# Designing a minibinder for a Thermoflavifilum LTXXQ protein

The target is an LTXXQ motif family protein from Thermoflavifilum.

Target sequence: MRRSYLCLFFLVLAATQVNFTRLKAQNNARALQRIEALKIAYISQRLNLTPEEAEKFWPIYNQYEQEMNAARQQHRQQQLNAQHLASATDAQVNEALNDELAYEQQLVDIRKKYRQQFERVLPPRKVALLFVAEREFTNQLINQLKERQQRRRLQQKP

Starting binder: EESEFSEEEEEALDKISDLIVEFVYNKLGGSIFDYSAIELAKFVANNLDKIVKYYNLEEEVEILEEDMEDEEELLLLILLSFLYRFRRRFR

The two are predicted to dock like this:
């Protein structure tokens, strides 16, 4: 039998209730906060951070993410317009290509800068594990959710 | 060994996440790569109702919902699956 999740959702929307959209936004915010919290917990566990290491590492990691995001946000404001490229001179096209390569170099430079800062507070092996953990974390969190579901099934069954 | 979902559940999650990636790419185009993972996840969360309706994914959502504790857990699974598929598709 089909669950009423979507039917309940449409019914609430059709009812035009004052607080429905606020409740949905609260659920979205909680899910997003859980992704962030789970990422932090996963990285701490995966790198086996000591309390001293964690205290020094996390401010540096947060600064790293802020710089990466600022660079990405700036590049979004500079997006190439295909219409302008169709009418652009070769010189204008070359300048746009140079700007794209400069952006990629900026990201590399940020990564190199923060690798050095991470190495000041973590052994090189844990810095390498950070890159592995960042690649693994979404799949690992999916597996954790699936394992929780299996434990619920086993507890409910007998 | 690792797959605790049924084949039906895995297929539903694969279909939902693939179509979410398609929707997001169609909306953001090339600028999609200038968003952080959390920014993309927020965009998906805010548009999930539209995505489900647009692609007629109500059956697939129902399949996954039956095994989830609540709506927040379902949303978390969908968002993580989207981020995982996005990273693999646009390496």
């Amino acid at each position: 039998m089909r669950r009423s999740y979507l039917c309940l959702f449409f019914l609430v929307l059709a009812a035009t209730q004052v607080n429905f959209t606020r409740l949905k936004a609260q659920n979205n915010a909680r899910a997003l906060q859980r992704i962030e919290a789970l990422k932090i917990a996963y990285i701490s566990q995966r790198l086996n951070l000591t309390p001293e290491e964690a205290e020094k590492f996390w401010p540096i990691y947060n600064q790293y993410e802020q710089e990466m995001n600022a660079a990405r946000q700036q590049h979004r404001q500079q997006q190439l317009n295909a219409q302008h490229l169709a009418s652009a001179t070769d010189a204008q096209v070359n300048e746009a290509l140079n700007d794209e390569l400069a952006y990629e170099q900026q990201l590399v430079d940020i990564r190199k800068k923060y690798r050095q800062q991470f190495e000041r507070v973590l052994p090189p092996r844990k810095v390498a594990l950070l890159f592995v953990a960042e690649r693994e974390f979404t799949n690992q969190l999916i597996n954790q959710l699936k394992e929780r579901q299996q434990r619920r099934r086993l507890q409910q069954k007998p | 060994e690792e797959s605790e979902f049924s084949e039906e559940e895995e297929e539903a999650l694969d279909k939902i996440s693939d179509l979410i990636v398609e929707f997001v790419y169609n909306k953001l185009g090339g600028s999609i790569f200038d968003y952080s993972a959390i920014e993309l996840a927020k965009f998906v969360a805010n548009n999930l109702d539209k995505i489900v309706k647009y692609y007629n994914l109500e059956e697939e959502v129902e399949i996954l919902e039956e095994d989830m504790e609540d709506e927040e857990e379902l949303l978390l699974l969908i968002l993580l699956s989207f981020l995982y598929r996005f990273r693999r598709r646009f390496r």

All structures and binding effects here are computational predictions, and none was measured in a lab.

## The binder's loops and helices

With S3N+A37K added, the binder is predicted to bind the target more readily. Neither position made steady contact before. Now N3, in the binder's N-terminal loop, grazes target Q150, while K37 in helix 3 rests against target F137. Binder E39 also gains a hydrogen bond to target Q73. Lysine's long carbon chain can cover an aromatic ring that alanine cannot reach, which may explain the gain, though the two mutations arrive together. This variant becomes the reference.

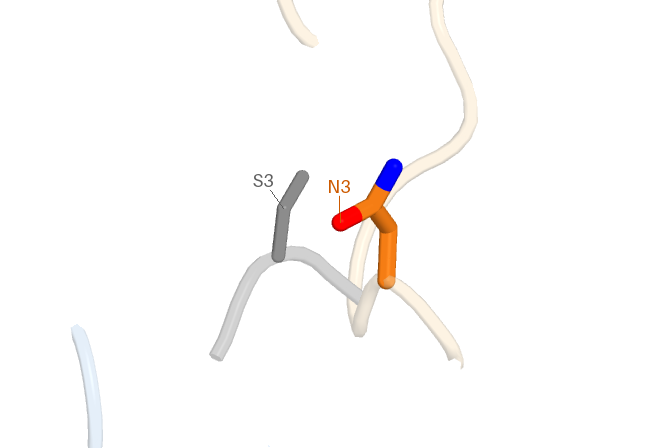
S3N, with the old side chain in gray and the new one in orange; target residues, blue in these close-ups, are too distant to be drawn here. The close-ups each come from a single predicted structure, whose polar contacts are dashed; a bond that most other predictions lack is treated as absent in the text.

D67Y+Y84Q seems to leave predicted affinity intact. In binder helix 4, D67 hydrogen-bonds to target Q149 and R152 and forms a salt bridge with R153, whereas tyrosine only leans on R153. In helix 5, Q84 keeps the old tyrosine's contact with target I142 and now hydrogen-bonds to N139. That bond, along with a new salt bridge from binder E73 to target R34, may offset the losses. The reference stays.

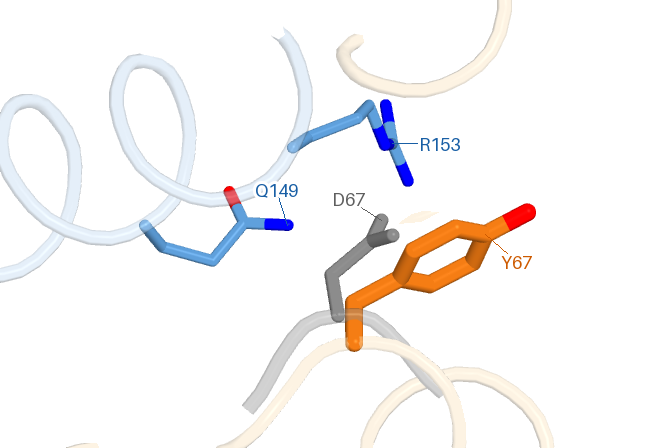
D67Y beside target Q149 and R153.

## Around target N28 and Q149

S36A+A45S is likely a major setback for predicted binding. Binder S36, in a loop, only brushed target N69, while A45 in helix 3 sat against target N28 and hydrogen-bonded to it through the backbone. The variant cannot be placed reliably on the target, so there are no new contacts to explain why such small changes cost so much. Both are dropped.

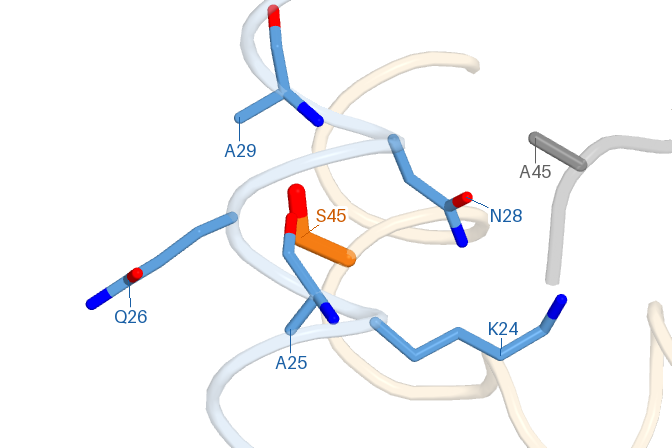
A45S, laid onto the reference pose, near target K24, N28 and A29.

Grafting A45I+R87K onto the reference loosens its modelled grip on the target. I45 touches target N28 and reaches L32, but the backbone hydrogen bond to N28 disappears, as does one from neighboring binder N46. In helix 5, R87 lay against target R135 despite their like charges, and lysine only skims E134 and R135. Isoleucine may crowd N28, though either mutation could be responsible. Neither is kept.

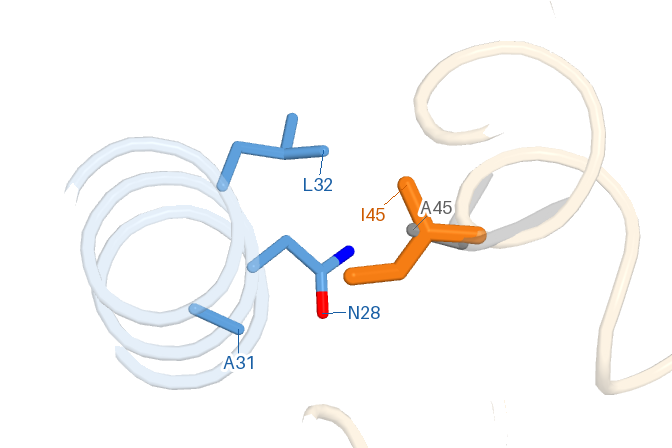
A45I among target N28, A31 and L32.

Carrying F5L+D67E, the binder is expected to bind less readily. F5, in its N-terminal loop, lies across target K146 and Q149, but the smaller leucine reaches only K146. E67 keeps the salt bridge to target R153 and loses aspartate's hydrogen bonds to Q149 and R152. The tyrosine variant lost those bonds too without a net penalty, so they are unlikely to be the whole explanation. The reference is unchanged.

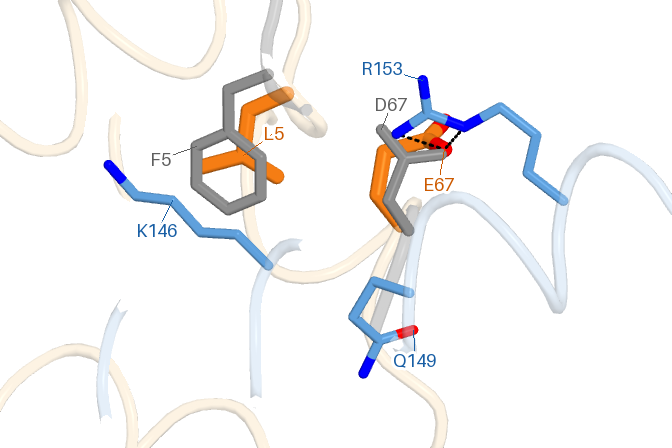
F5L and D67E with target K146, Q149 and R153.

## The hydrophobic patch around target I35

I38M+L76V seems to enhance predicted affinity. In binder helix 3, I38 touched the charged target residue E36, whereas flexible methionine settles against L32 and I35, better partners for a nonpolar side chain. In helix 5, V76 keeps leucine's contacts with target R34 and I35 and trades L145 for A31. Binder E73 gains a salt bridge to R34, while E39 loses its bond to target Q73. A closer fit around I35 is a plausible cause, and the pair is carried forward as the new reference.

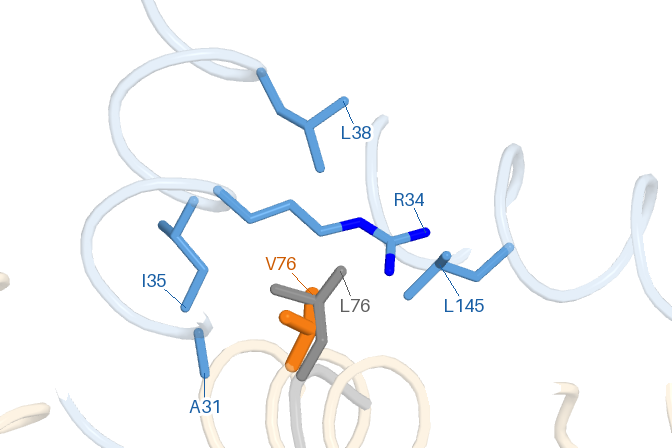
L76V among target A31, R34, I35, L38 and L145.

A45V+L75K is likely a wash for computed binding. Unlike isoleucine, valine at binder position 45 reaches target L32 while preserving the backbone hydrogen bond to N28. In helix 5, L75 rested on target N28 and A31. Lysine instead hydrogen-bonds to N27 and N28, but brings its positive charge near target K24. These effects may cancel, and the reference stands.

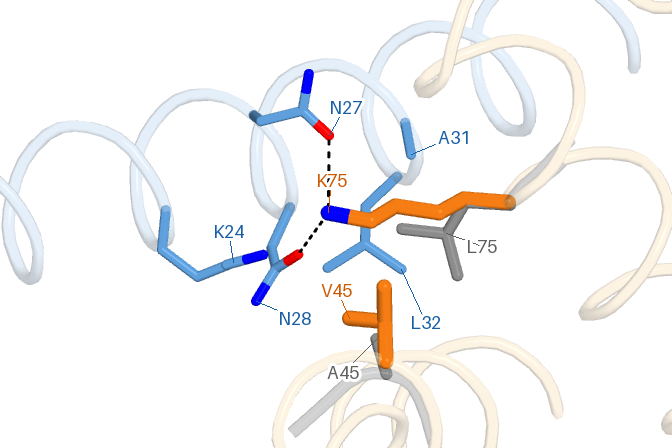
A45V and L75K near target K24, N27, N28 and L32.

Adding L77M+R87Q to the reference leaves its predicted grip about the same. Both sit in binder helix 5. M77 keeps leucine's contact with target L145 and extends to K146. Neutral Q87 hydrogen-bonds to the backbone of target R135, which arginine only grazed. However, binder E72 and E73 lose their salt bridges to target R34, perhaps offsetting the gains. The pair is set aside.

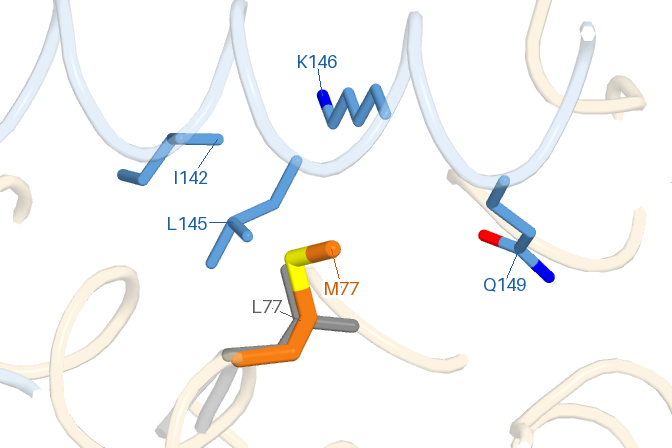
L77M near target I142, L145, K146 and Q149.

With E4G+A41M, the binder is predicted to bind much as before. Its loop residue E4 lay against target K146, while glycine makes a backbone hydrogen bond to R153. In helix 3, A41 hardly reached target L32, and methionine contacts both L32 and I35. Binder M38 loses I35 in turn, suggesting that the methionines compete for one surface. Neither mutation is retained.

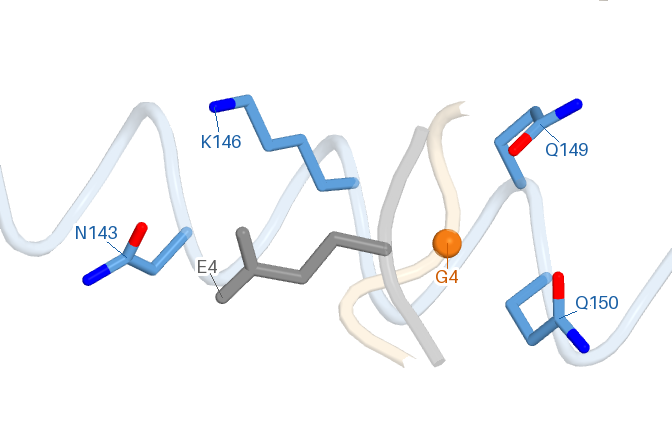
E4G near target K146, Q149 and Q150.

## The polar edges at target K146 and N28

E10Q+A45V appears to leave modelled affinity intact. Removing the charge from E10, in binder helix 1, reduces a salt bridge with target K146 to a faint touch. V45 again keeps the N28 backbone bond and adds L32, while binder E71 gains a salt bridge to target K24. The E10 bridge looks dispensable in this setting, but the reference stays.

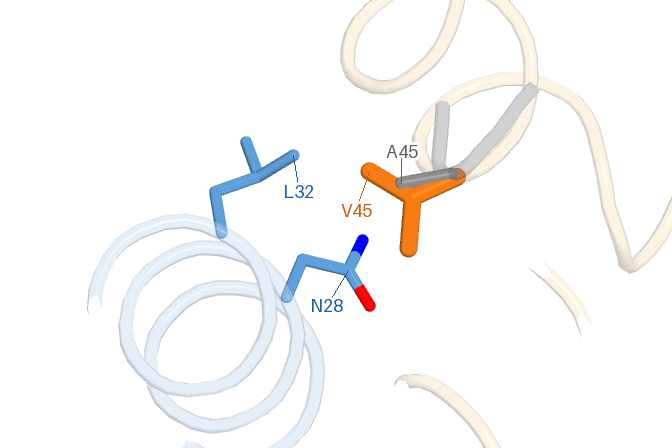
A45V against target N28 and L32.

A45E+L77M is likely a setback, by prediction. Binder M77 again spans target L145 and K146. E45 still touches target N28 but loses the backbone hydrogen bond, and nearby binder D49 loses its salt bridge to target K24. Since M77 appeared in an earlier variant without harm, the long, charged glutamate is the likelier cause. Both are discarded.

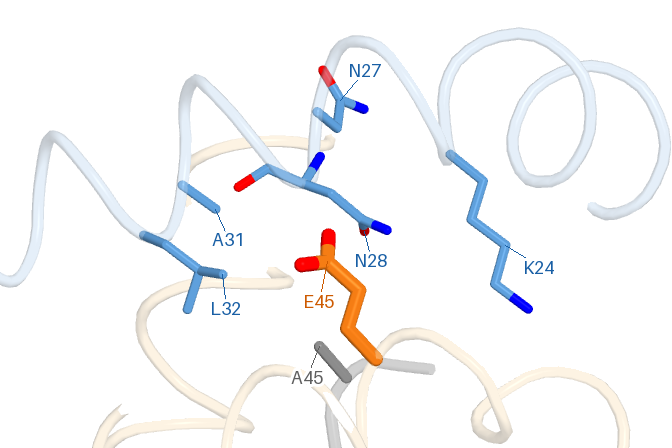
A45E near target K24, N28 and L32.

Grafting N3S+N26D onto the reference leaves its computed grip essentially unchanged. Binder N3 brushed target Q150, and the restored serine brushes K146. Position 26, in binder helix 1, makes no steady contact with either side chain. This hints that K37 mattered more than N3 in the first variant. The reference keeps both asparagines.

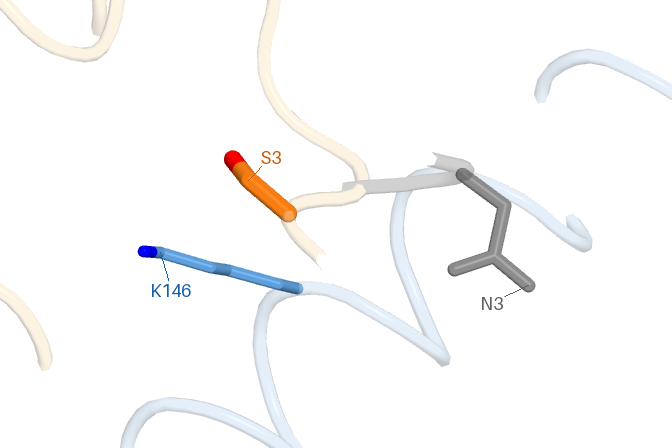
N3S near target K146, with the old binder laid onto the new pose.

## The target's arginines and the face of helix 5

Given E39I+E72R, the binder is predicted to bind far less readily. Its E39, in helix 3, formed a salt bridge with target R76, and its E72, in helix 5, bridged target R30 and R34. No dependable bound structure emerges for the variant. Isoleucine cannot pair with a charge, and an arginine facing two arginines should be repelled, so either could contribute. Neither goes forward.

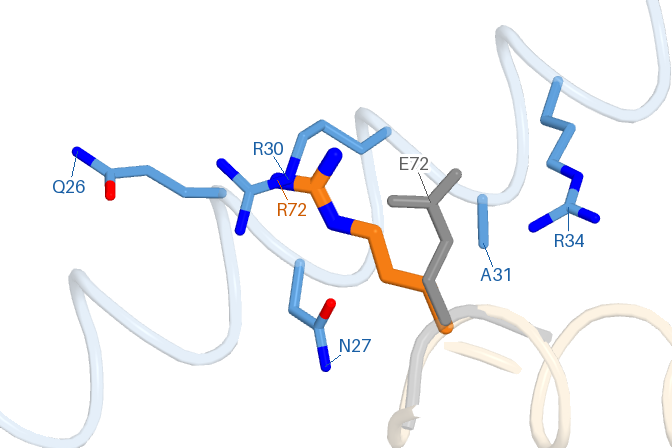
E72R, laid onto the reference pose, near target R30, A31 and R34.

D34V+E71Y seems to leave predicted affinity where it was. In binder helix 2, D34 hydrogen-bonds to target H75 and Y103. Valine gives up those bonds but nestles among target R72, H75, R76 and Y103, keeping the backbone bond to R76. In helix 5, Y71 rests on target N27, which glutamate only grazed. Added packing may substitute for the lost bonds, and the reference remains.

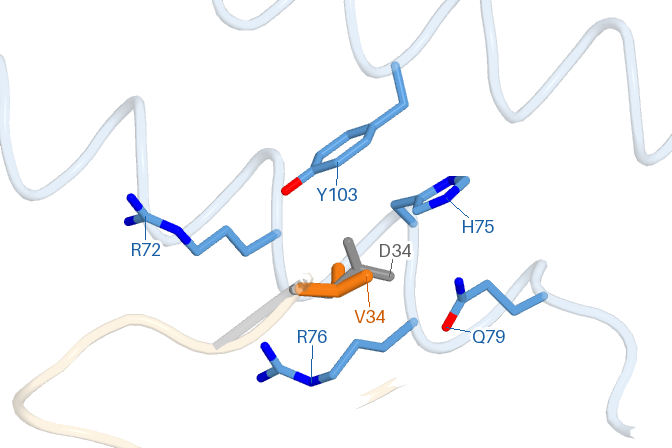
D34V among target R72, H75, R76 and Y103.

E39D+L80K is likely a severe setback for modelled binding. The shorter aspartate loses the salt bridge to target R76 and only skims it and N69. Binder L80, in helix 5, sat among target I35, T138, L141 and I142, but lysine keeps only L141. The binder shifts, and its E4 and F5 lose their target contacts. A charge in this hydrophobic patch is probably costly, though the broken bridge may share the blame. The pair is dropped.

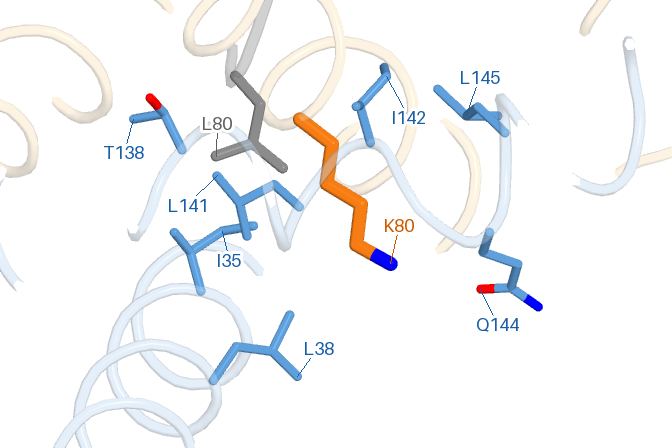
L80K near target I35, T138, L141 and I142.

## What this target wants

The best design carries S3N+A37K+I38M+L76V and is predicted to bind better than the start, with a confidently modelled interface.

Final binder: EENEFSEEEEEALDKISDLIVEFVYNKLGGSIFDYSKMELAKFVANNLDKIVKYYNLEEEVEILEEDMEDEEELLVLILLSFLYRFRRRFR

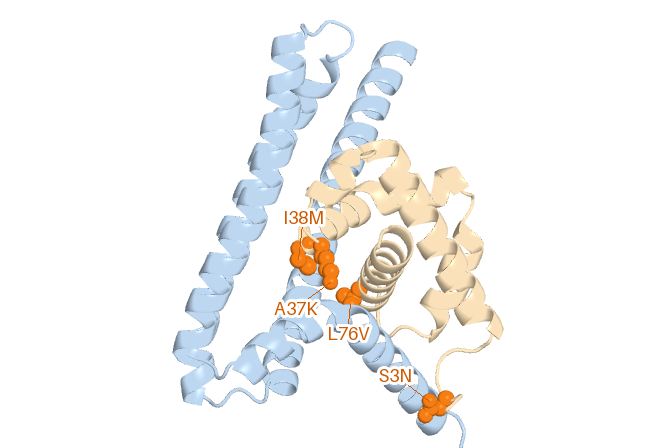
The final complex, with the target in pale blue, the binder in pale orange and the side chains that differ from the start as orange spheres.

The predictions favor a nonpolar center, with binder M38, V76, L79 and L80 gathered around target I35, L77 against L145, and the long chain of K37 reaching F137. Around it, they favor acids facing the target's arginines, especially binder E39 opposite R76 and E72 opposite R30 and R34. Binder position 45 does best with alanine or valine, which preserve the backbone bond to target N28, and position 5 is safest as phenylalanine. Binder positions 3, 4, 10, 26, 34 and 71 appear more forgiving.

The changes to avoid are a charge at binder position 80, a positive residue at 72, loss of the glutamate at 39, and serine, isoleucine or glutamate at 45. Each was tested alongside another mutation, so these cautions are inferences from paired predictions.